# Fitting an antibody Fv to the head decoration protein of Odoribacter splanchnicus

The surface covered by this antibody Fv consisted mostly of loops, with several acidic side chains set among prolines and small polar residues. It belonged to the head decoration protein of Odoribacter splanchnicus.

Target sequence: MTVVNLVNEPQGVITGNDNIVIVNYFDGIRGGRSLDLTGYTEKFVKAGHILIETSDGKIQPLPVSEEAYTPLGNESASKYYGVLVATIPASKPFAAIMTRGTINPKAAPYTMSAELIAALKTALPLIDYQED

Starting design: VH: EVQLVESGGGVVQPGGSLRLSCAVSGFTSSFIVLHWVRQAPGKGLDWVSLIRWDLGITYYADSVKGRFTISRDSSKNSLYLQMNSLRTEDTALYYCAKTPEPTPGSSHLGMDIWGQGTMVTVSS VL: DIQMTQSPSSLSASVGDRVTITCRASQSIDIKLNWYQQKPGKAPKLLIYVASKLQSGVPSRFSGSGSGTDFTLTISSLQPEDFATYYCQQTESKTRTFGPGTKVDIK

The predicted pose of the binder on its target:
């Protein structure tokens, strides 16, 4: 079991986009979850990042290539889990996760393809997407 | 089992044009990134361009920007490099290479599969 | 473009030697660096990605380290098949700049 430090210290995190990408928050995962960021190369996980659950129950950020999300493949053992509500430092990976609400996909940290949005509407039916 | 086979190399005069092809087989994912990397005889590796297969996102080295165009045709499983306004310094063996789809832990993967290259010679 | 340098440009070594090759970026690239091996007449082979992770099938005598601007590839005990040219490559920027290479020759 991973021990999570629940004491939140200031990290100089730039969070000005969080309330732009998270348009409405209606419901989420009570108590939050620790992210598995093994090998994660960025200093922050930004609000609006799509989160996935692996077959062994770990919560991870959806992969990114060339500034765009990579949708889960049809044969993936992982499933879509929710949306990161607030930007967090990778060194303190305790995540507030939205399961019901509205996001602005144009403000997302990485490009959300039409394929991804369609998959998310099926997997996370309580998340809405602002069109403009 | 992904295989990459380049073709279309040849000899061309400065100012000329040439189109390289890379036949791609054995794909299991459309979320890969394909690259052109070149190597002048006796010299080091020189990254040229990339395209993300599914979305068509492209990047170019400054030395080729505006002269070279990377593209793909998913119906033919082919990657292309259109080279215009060729210069003698473009003389090189041109490789096609791929980066696998990213993992949650890493989006900065290397080029794990390479072709054998096609030779381009730009001379008068 | 982020410029990459490598040191030394070439070296001579004997089988069994410990070999260290350095790569320096013109600006911080965090850990976003790959290492490749190339033998004459062959396509490059990926050895190390994300500064320190060993590609599948690469012998454990190869290791990578570093972050920021300074990176090192180490071969702990050089083998006959390791005589080659080694290239670093940054993946921080949109351009994927390679270093100029380090040639490792038999002494």
């Amino acid at each position: 079991m991973t021990v999570v430090n629940l004491v939140n210290e200031p990290q100089g995190v730039i969070t000005g986009n969080d309330n732009i990408v998270i348009v409405n928050y209606f419901d989420g995962i009570r108590g939050g979850r620790s992210l598995d960021l093994t090998g994660y190369t960025e200093k922050f996980v930004k609000a609006g990042h799509i989160l996935i659950e692996t077959s062994d129950g770990k919560i991870q950020p959806l992969p990114v290539s060339e500034e765009a999300y990579t949708p889960l493949g049809n044969e993936s053992a992982s499933k879509y889990y929710g949306v990161l509500v607030a930007t967090i430092p990778a060194s303190k990976p305790f995540a507030a996760i939205m399961t019901r609400g509205t996001i602005n996909p144009k403000a997302a940290p990485y490009t959300m393809s039409a394929e991804l949005i369609a998959a998310l509407k099926t997997a996370l039916p309580l998340i809405d997407y602002q069109e403009d | 089992e992904v295989q990459l086979v380049e073709s279309g190399g040849g000899v061309v005069q400065p100012g000329g044009s040439l189109r390289l092809s890379c036949a791609v087989s054995g794909f299991t994912s459309s979320f890969i990134v394909l690259h052109w990397v070149r190597q002048a005889p006796g010299k080091g590796l020189d990254w040229v361009s990339l395209i993300r297969w599914d979305l068509g996102i492209t990047y170019y080295a400054d030395s080729v920007k505006g002269r070279f165009t990377i593209s793909r045709d998913s119906s033919k499983n082919s990657l292309y490099l259109q080279m215009n306004s060729l210069r003698t310094e473009d003389t090189a063996l041109y490789y096609c290479a791929k980066t696998p789809e990213p993992t949650p832990g890493s989006s900065h993967l290397g080029m794990d599969i390479w072709g054998q290259g096609t030779m381009v010679t730009v001379s008068s | 473009d982020i410029q990459m340098t490598q040191s030394p440009s070439s070296l001579s070594a004997s089988v069994g030697d410990r070999v260290t090759i350095t790569c320096r970026a013109s600006q911080s690239i965090d850990i976003k660096l790959n290492w490749y091996q190339q033998k004459p007449g062959k396509a490059p082979k990926l050895l190390i990605y994300v500064a320190s992770k060993l590609q599948s099938g690469v012998p454990s005598r190869f290791s990578g380290s570093g972050s920021g601007t300074d990176f090192t590839l180490t071969i702990s005990s050089l083998q006959p098949e390791d005589f080659a040219t080694y290239y670093c490559q940054q993946t921080e920027s949109k351009t994927r700049t390679f270093g100029p290479g380090t040639k490792v020759d038999i002494k």

All structures and changes in binding described here were computed, and none was measured. Binder residues carry the prefix H: (heavy chain) or L: (light chain), target residues have no prefix, and numbering runs sequentially along each chain. Each variant was built on the working design, the best so far, and compared with it.

## Variant 1

P to D at position H:102 was worth a look, because it greatly impaired predicted binding. The proline, in CDR-H3, had rested against P63, V64, S65 and T70, whereas the aspartate found no lasting partner. A charged side chain was probably a poor replacement for the compact, nonpolar ring. The proline stayed.

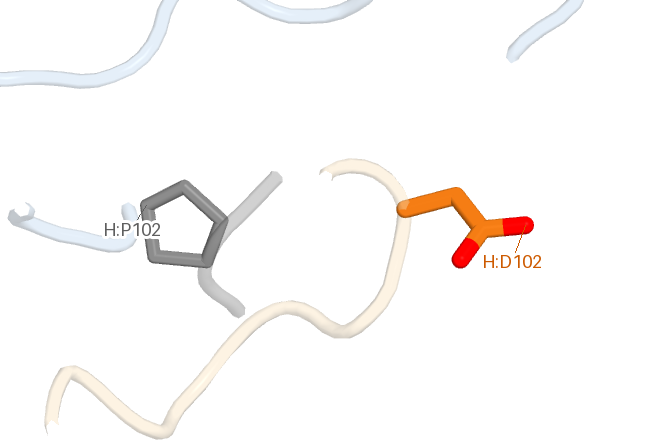
P to D at position H:102, with the old binder laid onto the new pose, the old side chain gray and the new orange; target residues, otherwise blue, are too distant to be drawn. These views use one predicted model apiece and draw its polar contacts as dashes; the text goes by what most predictions agree on, which may be fewer bonds.

## Variant 2

It seemed that G to D at position H:105, with K to R at position L:94, left predicted affinity higher. In CDR-H3, H:D105 lay against G39 but lacked the glycine's backbone hydrogen bond to Y40. In CDR-L3, L:R94 formed a salt bridge with E67, where the lysine had held no stable contact. That charge pair may explain the gain, although neither substitution was tested alone. Both entered the working design.

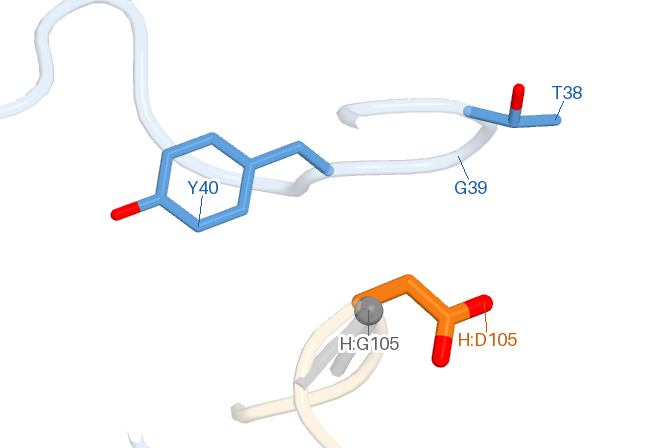
G to D at position H:105, beside target residues T38, G39 and Y40.

## Variant 3

Where P to G at position H:102 and V to Q at position L:50 were made, modelled affinity fell steeply. Glycine lost the proline's packing, and H:P104 left Q60 and P63 as the loop made new backbone hydrogen bonds to V64. In CDR-L2, the glutamine only grazed G39 and T41, whereas valine had packed against T41. Added flexibility may have let CDR-H3 settle less favorably. Neither substitution was kept.

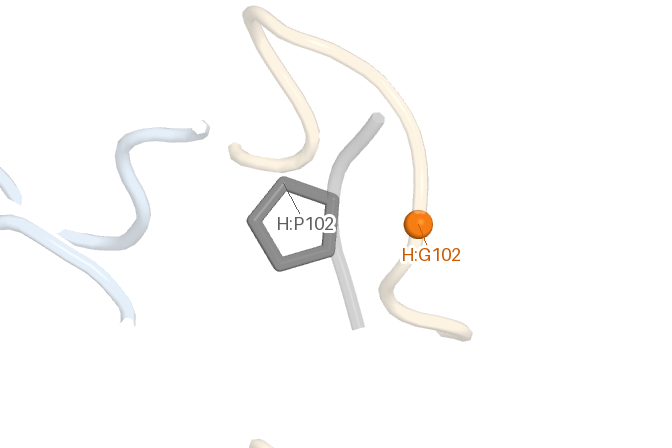
P to G at position H:102, with the old binder laid onto the new pose and no target residue near enough to draw.

## Variant 4

D to K at position H:105, with S to N at position H:107, merited attention because the pair improved predicted binding. The aspartate had merely leaned on G39. Lysine formed a salt bridge with D36 and hydrogen-bonded to the T38 backbone, while its own backbone bonded to T41. H:N107 packed against V64, which serine had only brushed. A long, positive side chain plausibly suited this acidic patch, though asparagine may have contributed. Both were carried forward.

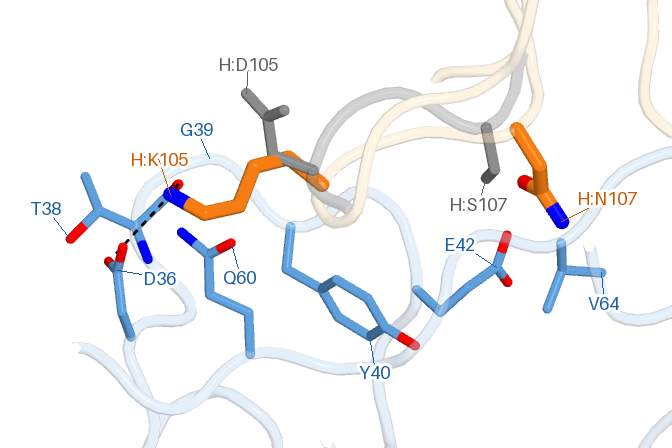
D to K at position H:105 and S to N at position H:107, with target residues including D36, T38 and V64.

## Variant 5

R to S at position H:52, with I to Y at position H:57, appeared to leave computed affinity much lower. From CDR-H2, the arginine had hydrogen-bonded to the backbone of S65, A68 and Y69, but serine scarcely reached S65. The tyrosine engaged S65 and E66 more closely than isoleucine had, yet H:Y59 lost its hold on E66, and H:L55 left S113. The new contacts apparently could not replace the arginine's network, and both substitutions were dropped.

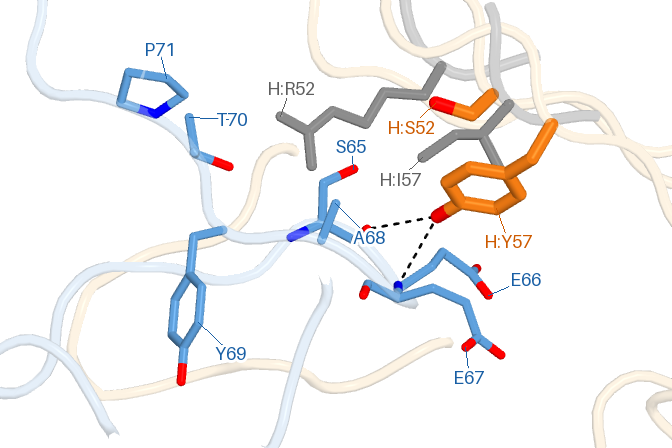
R to S at position H:52 and I to Y at position H:57, along target residues S65 to P71.

## Variant 6

Where T to R at position H:99 was made, predicted affinity climbed. This CDR-H3 threonine had made no lasting contact, whereas arginine reached S65 with a hydrogen bond and E66 with a salt bridge. Its length and charge seemingly outweighed the packing against E66 that H:V33 and H:R52 gave up. H:R99 joined the working design.

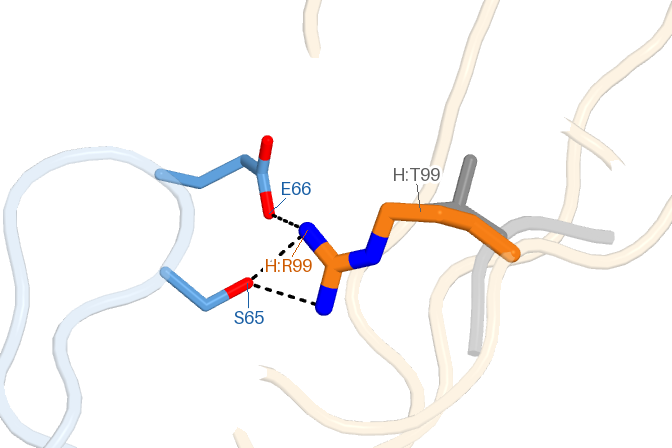
T to R at position H:99, with target residues S65 and E66.

## Variant 7

L to F at position H:50 deserved a look, because it impaired modelled binding. The CDR-H2 leucine had hardly met E66. Phenylalanine packed against that glutamate, but H:Y59 ceased to do so. The larger ring may have crowded its neighbor while offering the carboxylate no polar partner. Leucine was retained.

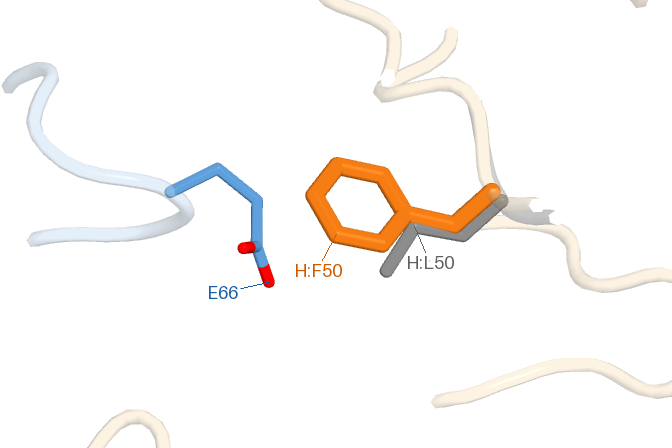
L to F at position H:50, beside target residue E66.

## Variant 8

It seemed that Y to N at position H:59, with H to L at position H:108, left predicted affinity far lower. The CDR-H2 tyrosine had lain against E66 and hydrogen-bonded to its backbone, while asparagine made only glancing contact. In CDR-H3, leucine traded the histidine's hydrogen bond to E42 for packing against T41. Either polar loss could have mattered, and the pair was discarded.

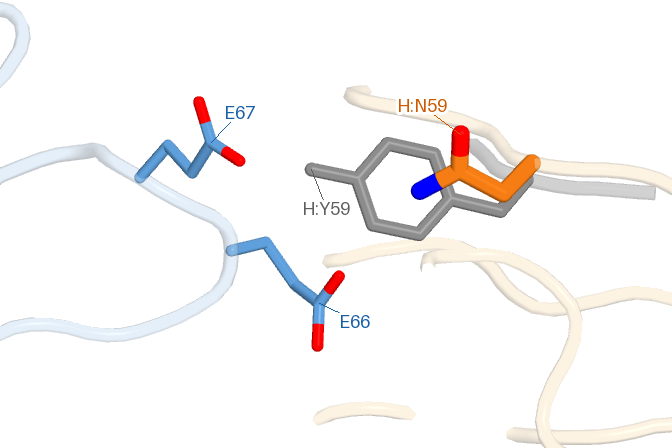
Y to N at position H:59, near target residues E66 and E67.

## Variant 9

With T to F at position H:103, computed affinity dropped sharply. Both side chains only skimmed P63, so their own contacts did not explain the result. However, H:P102 lost V64 and S65, and H:P104 lost P61, suggesting that the bulky ring unseated the flanking prolines. Threonine stayed.

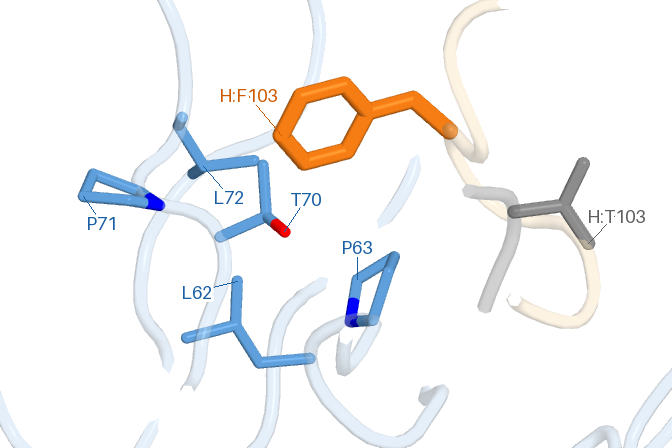
T to F at position H:103, with target residues L62, P63, T70, P71 and L72.

## Variant 10

Y to S at position H:59, with P to V at position H:102, was of interest because it greatly impaired predicted binding. Serine lost the tyrosine's grip on E66. Valine kept P63 and S65 but not V64 or T70, and farther along the loop H:S106 let go of T41. Nonpolar character alone may not replace proline's shape, although the two effects could not be separated. Neither substitution was adopted.

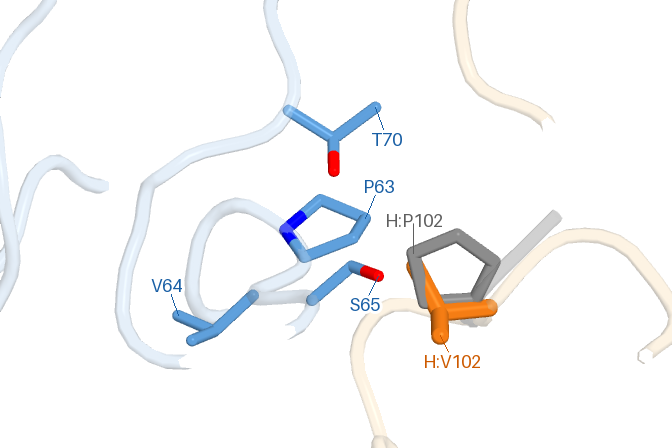
P to V at position H:102, with target residues P63, V64, S65 and T70.

## Variant 11

K to S at position H:105 appeared to leave modelled affinity lower. Serine rested on G39, without the salt bridge to D36 or the hydrogen bonds to T38 and T41. This single substitution supported the inference that lysine's reach and charge were useful in themselves. H:K105 remained.

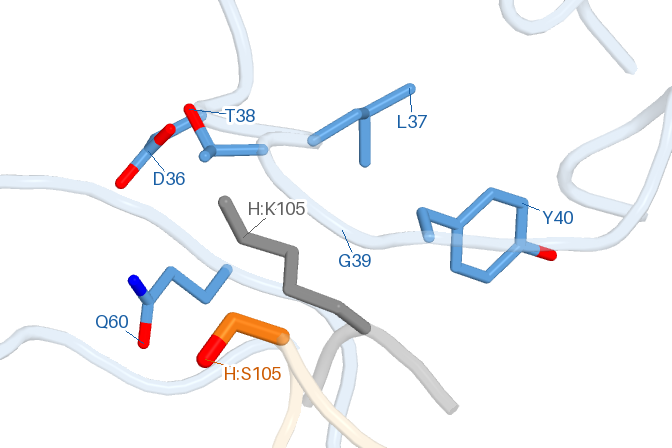
K to S at position H:105, with target residues D36 to Y40 and Q60.

## Variant 12

Where R to S at position H:99 accompanied K to S at position H:105, predicted affinity fell a long way. H:S105 again lost D36, and H:S99 held neither S65 nor E66. The decline exceeded that of variant 11, consistent with a separate contribution from the arginine. Both basic residues were retained.

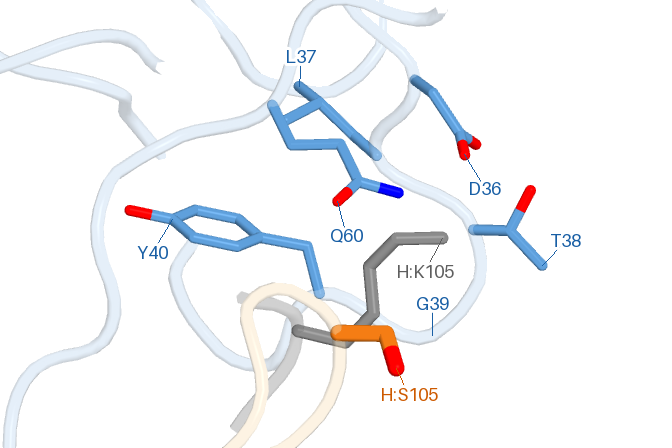
K to S at position H:105 in the doubly substituted variant, with target residues D36 to Y40 and Q60.

## Variant 13

Y to T at position H:59, with N to D at position H:107, was worth a look, because it hardly moved predicted binding. Threonine kept only faint contact with E66. Aspartate preserved the asparagine's packing against V64 and S65 and added hydrogen bonds to S65 and the E66 backbone. It also brought negative charge near E66, and the H:R99 salt bridge disappeared. Gains and losses may have cancelled, and the working design was unchanged.

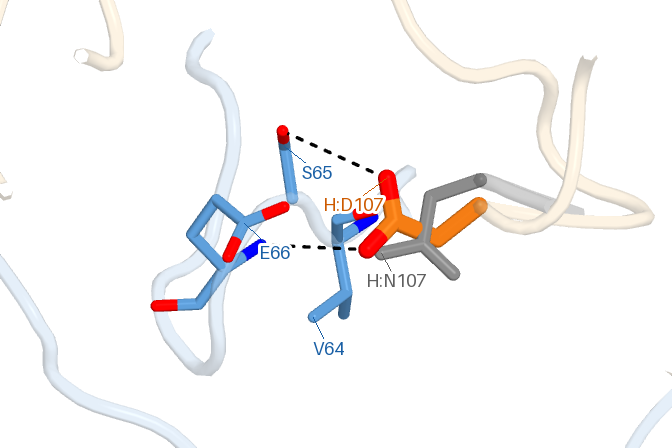
N to D at position H:107, with target residues V64, S65 and E66.

## Variant 14

It seemed that Y to G at position H:59, with P to K at position H:104, left computed affinity much lower. Glycine lost E66, and lysine only brushed P63 where proline had covered Q60, P61 and P63. H:P102 also slipped off V64 and S65, so an altered loop shape may have compounded the direct losses. Neither substitution was kept.

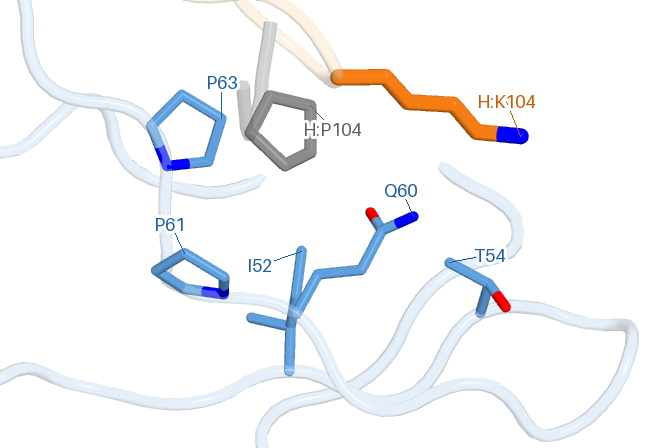
P to K at position H:104, with target residues including Q60, P61 and P63.

## What the target asked of a binder

The best design was variant 6, predicted to bind far better than the starting design, with a confidently modelled interface. It differed from the start in carrying H:R99, H:K105, H:N107 and L:R94.

Final design: VH: EVQLVESGGGVVQPGGSLRLSCAVSGFTSSFIVLHWVRQAPGKGLDWVSLIRWDLGITYYADSVKGRFTISRDSSKNSLYLQMNSLRTEDTALYYCAKRPEPTPKSNHLGMDIWGQGTMVTVSS VL: DIQMTQSPSSLSASVGDRVTITCRASQSIDIKLNWYQQKPGKAPKLLIYVASKLQSGVPSRFSGSGSGTDFTLTISSLQPEDFATYYCQQTESRTRTFGPGTKVDIK

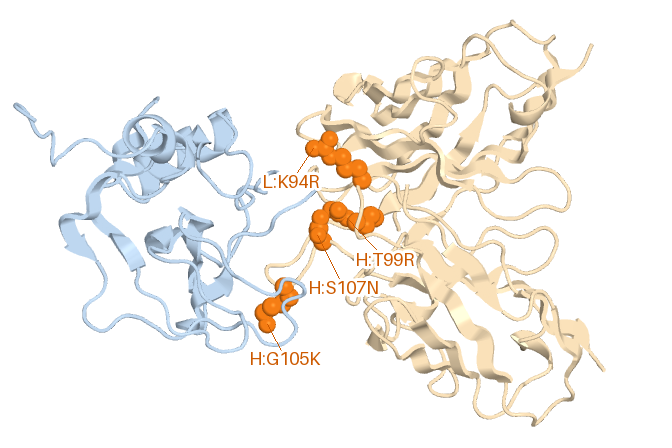
The whole final complex, with the target pale blue, the binder pale orange and the side chains that differ from the start as orange spheres.

The predictions favored long, basic side chains facing the target's acids: H:K105 at D36, L:K32 at E42, H:R99 and L:R96 at E66, and L:R94 at E67. Of these, only H:R99 and H:K105 were tested by single substitutions. The favored interface also used hydrogen-bonding side chains, with H:R52 and H:Y59 reaching the backbone of the S65 to Y69 loop and H:H108 meeting E42. H:Y59 was never changed alone, and its loss was tolerated once, alongside H:D107.

Around P63, the models preferred compact, rigid prolines at H:102 and H:104. They argued against replacing either proline, shortening the basic side chains at H:52, H:99 or H:105, or introducing a bulky phenylalanine at H:50 or H:103.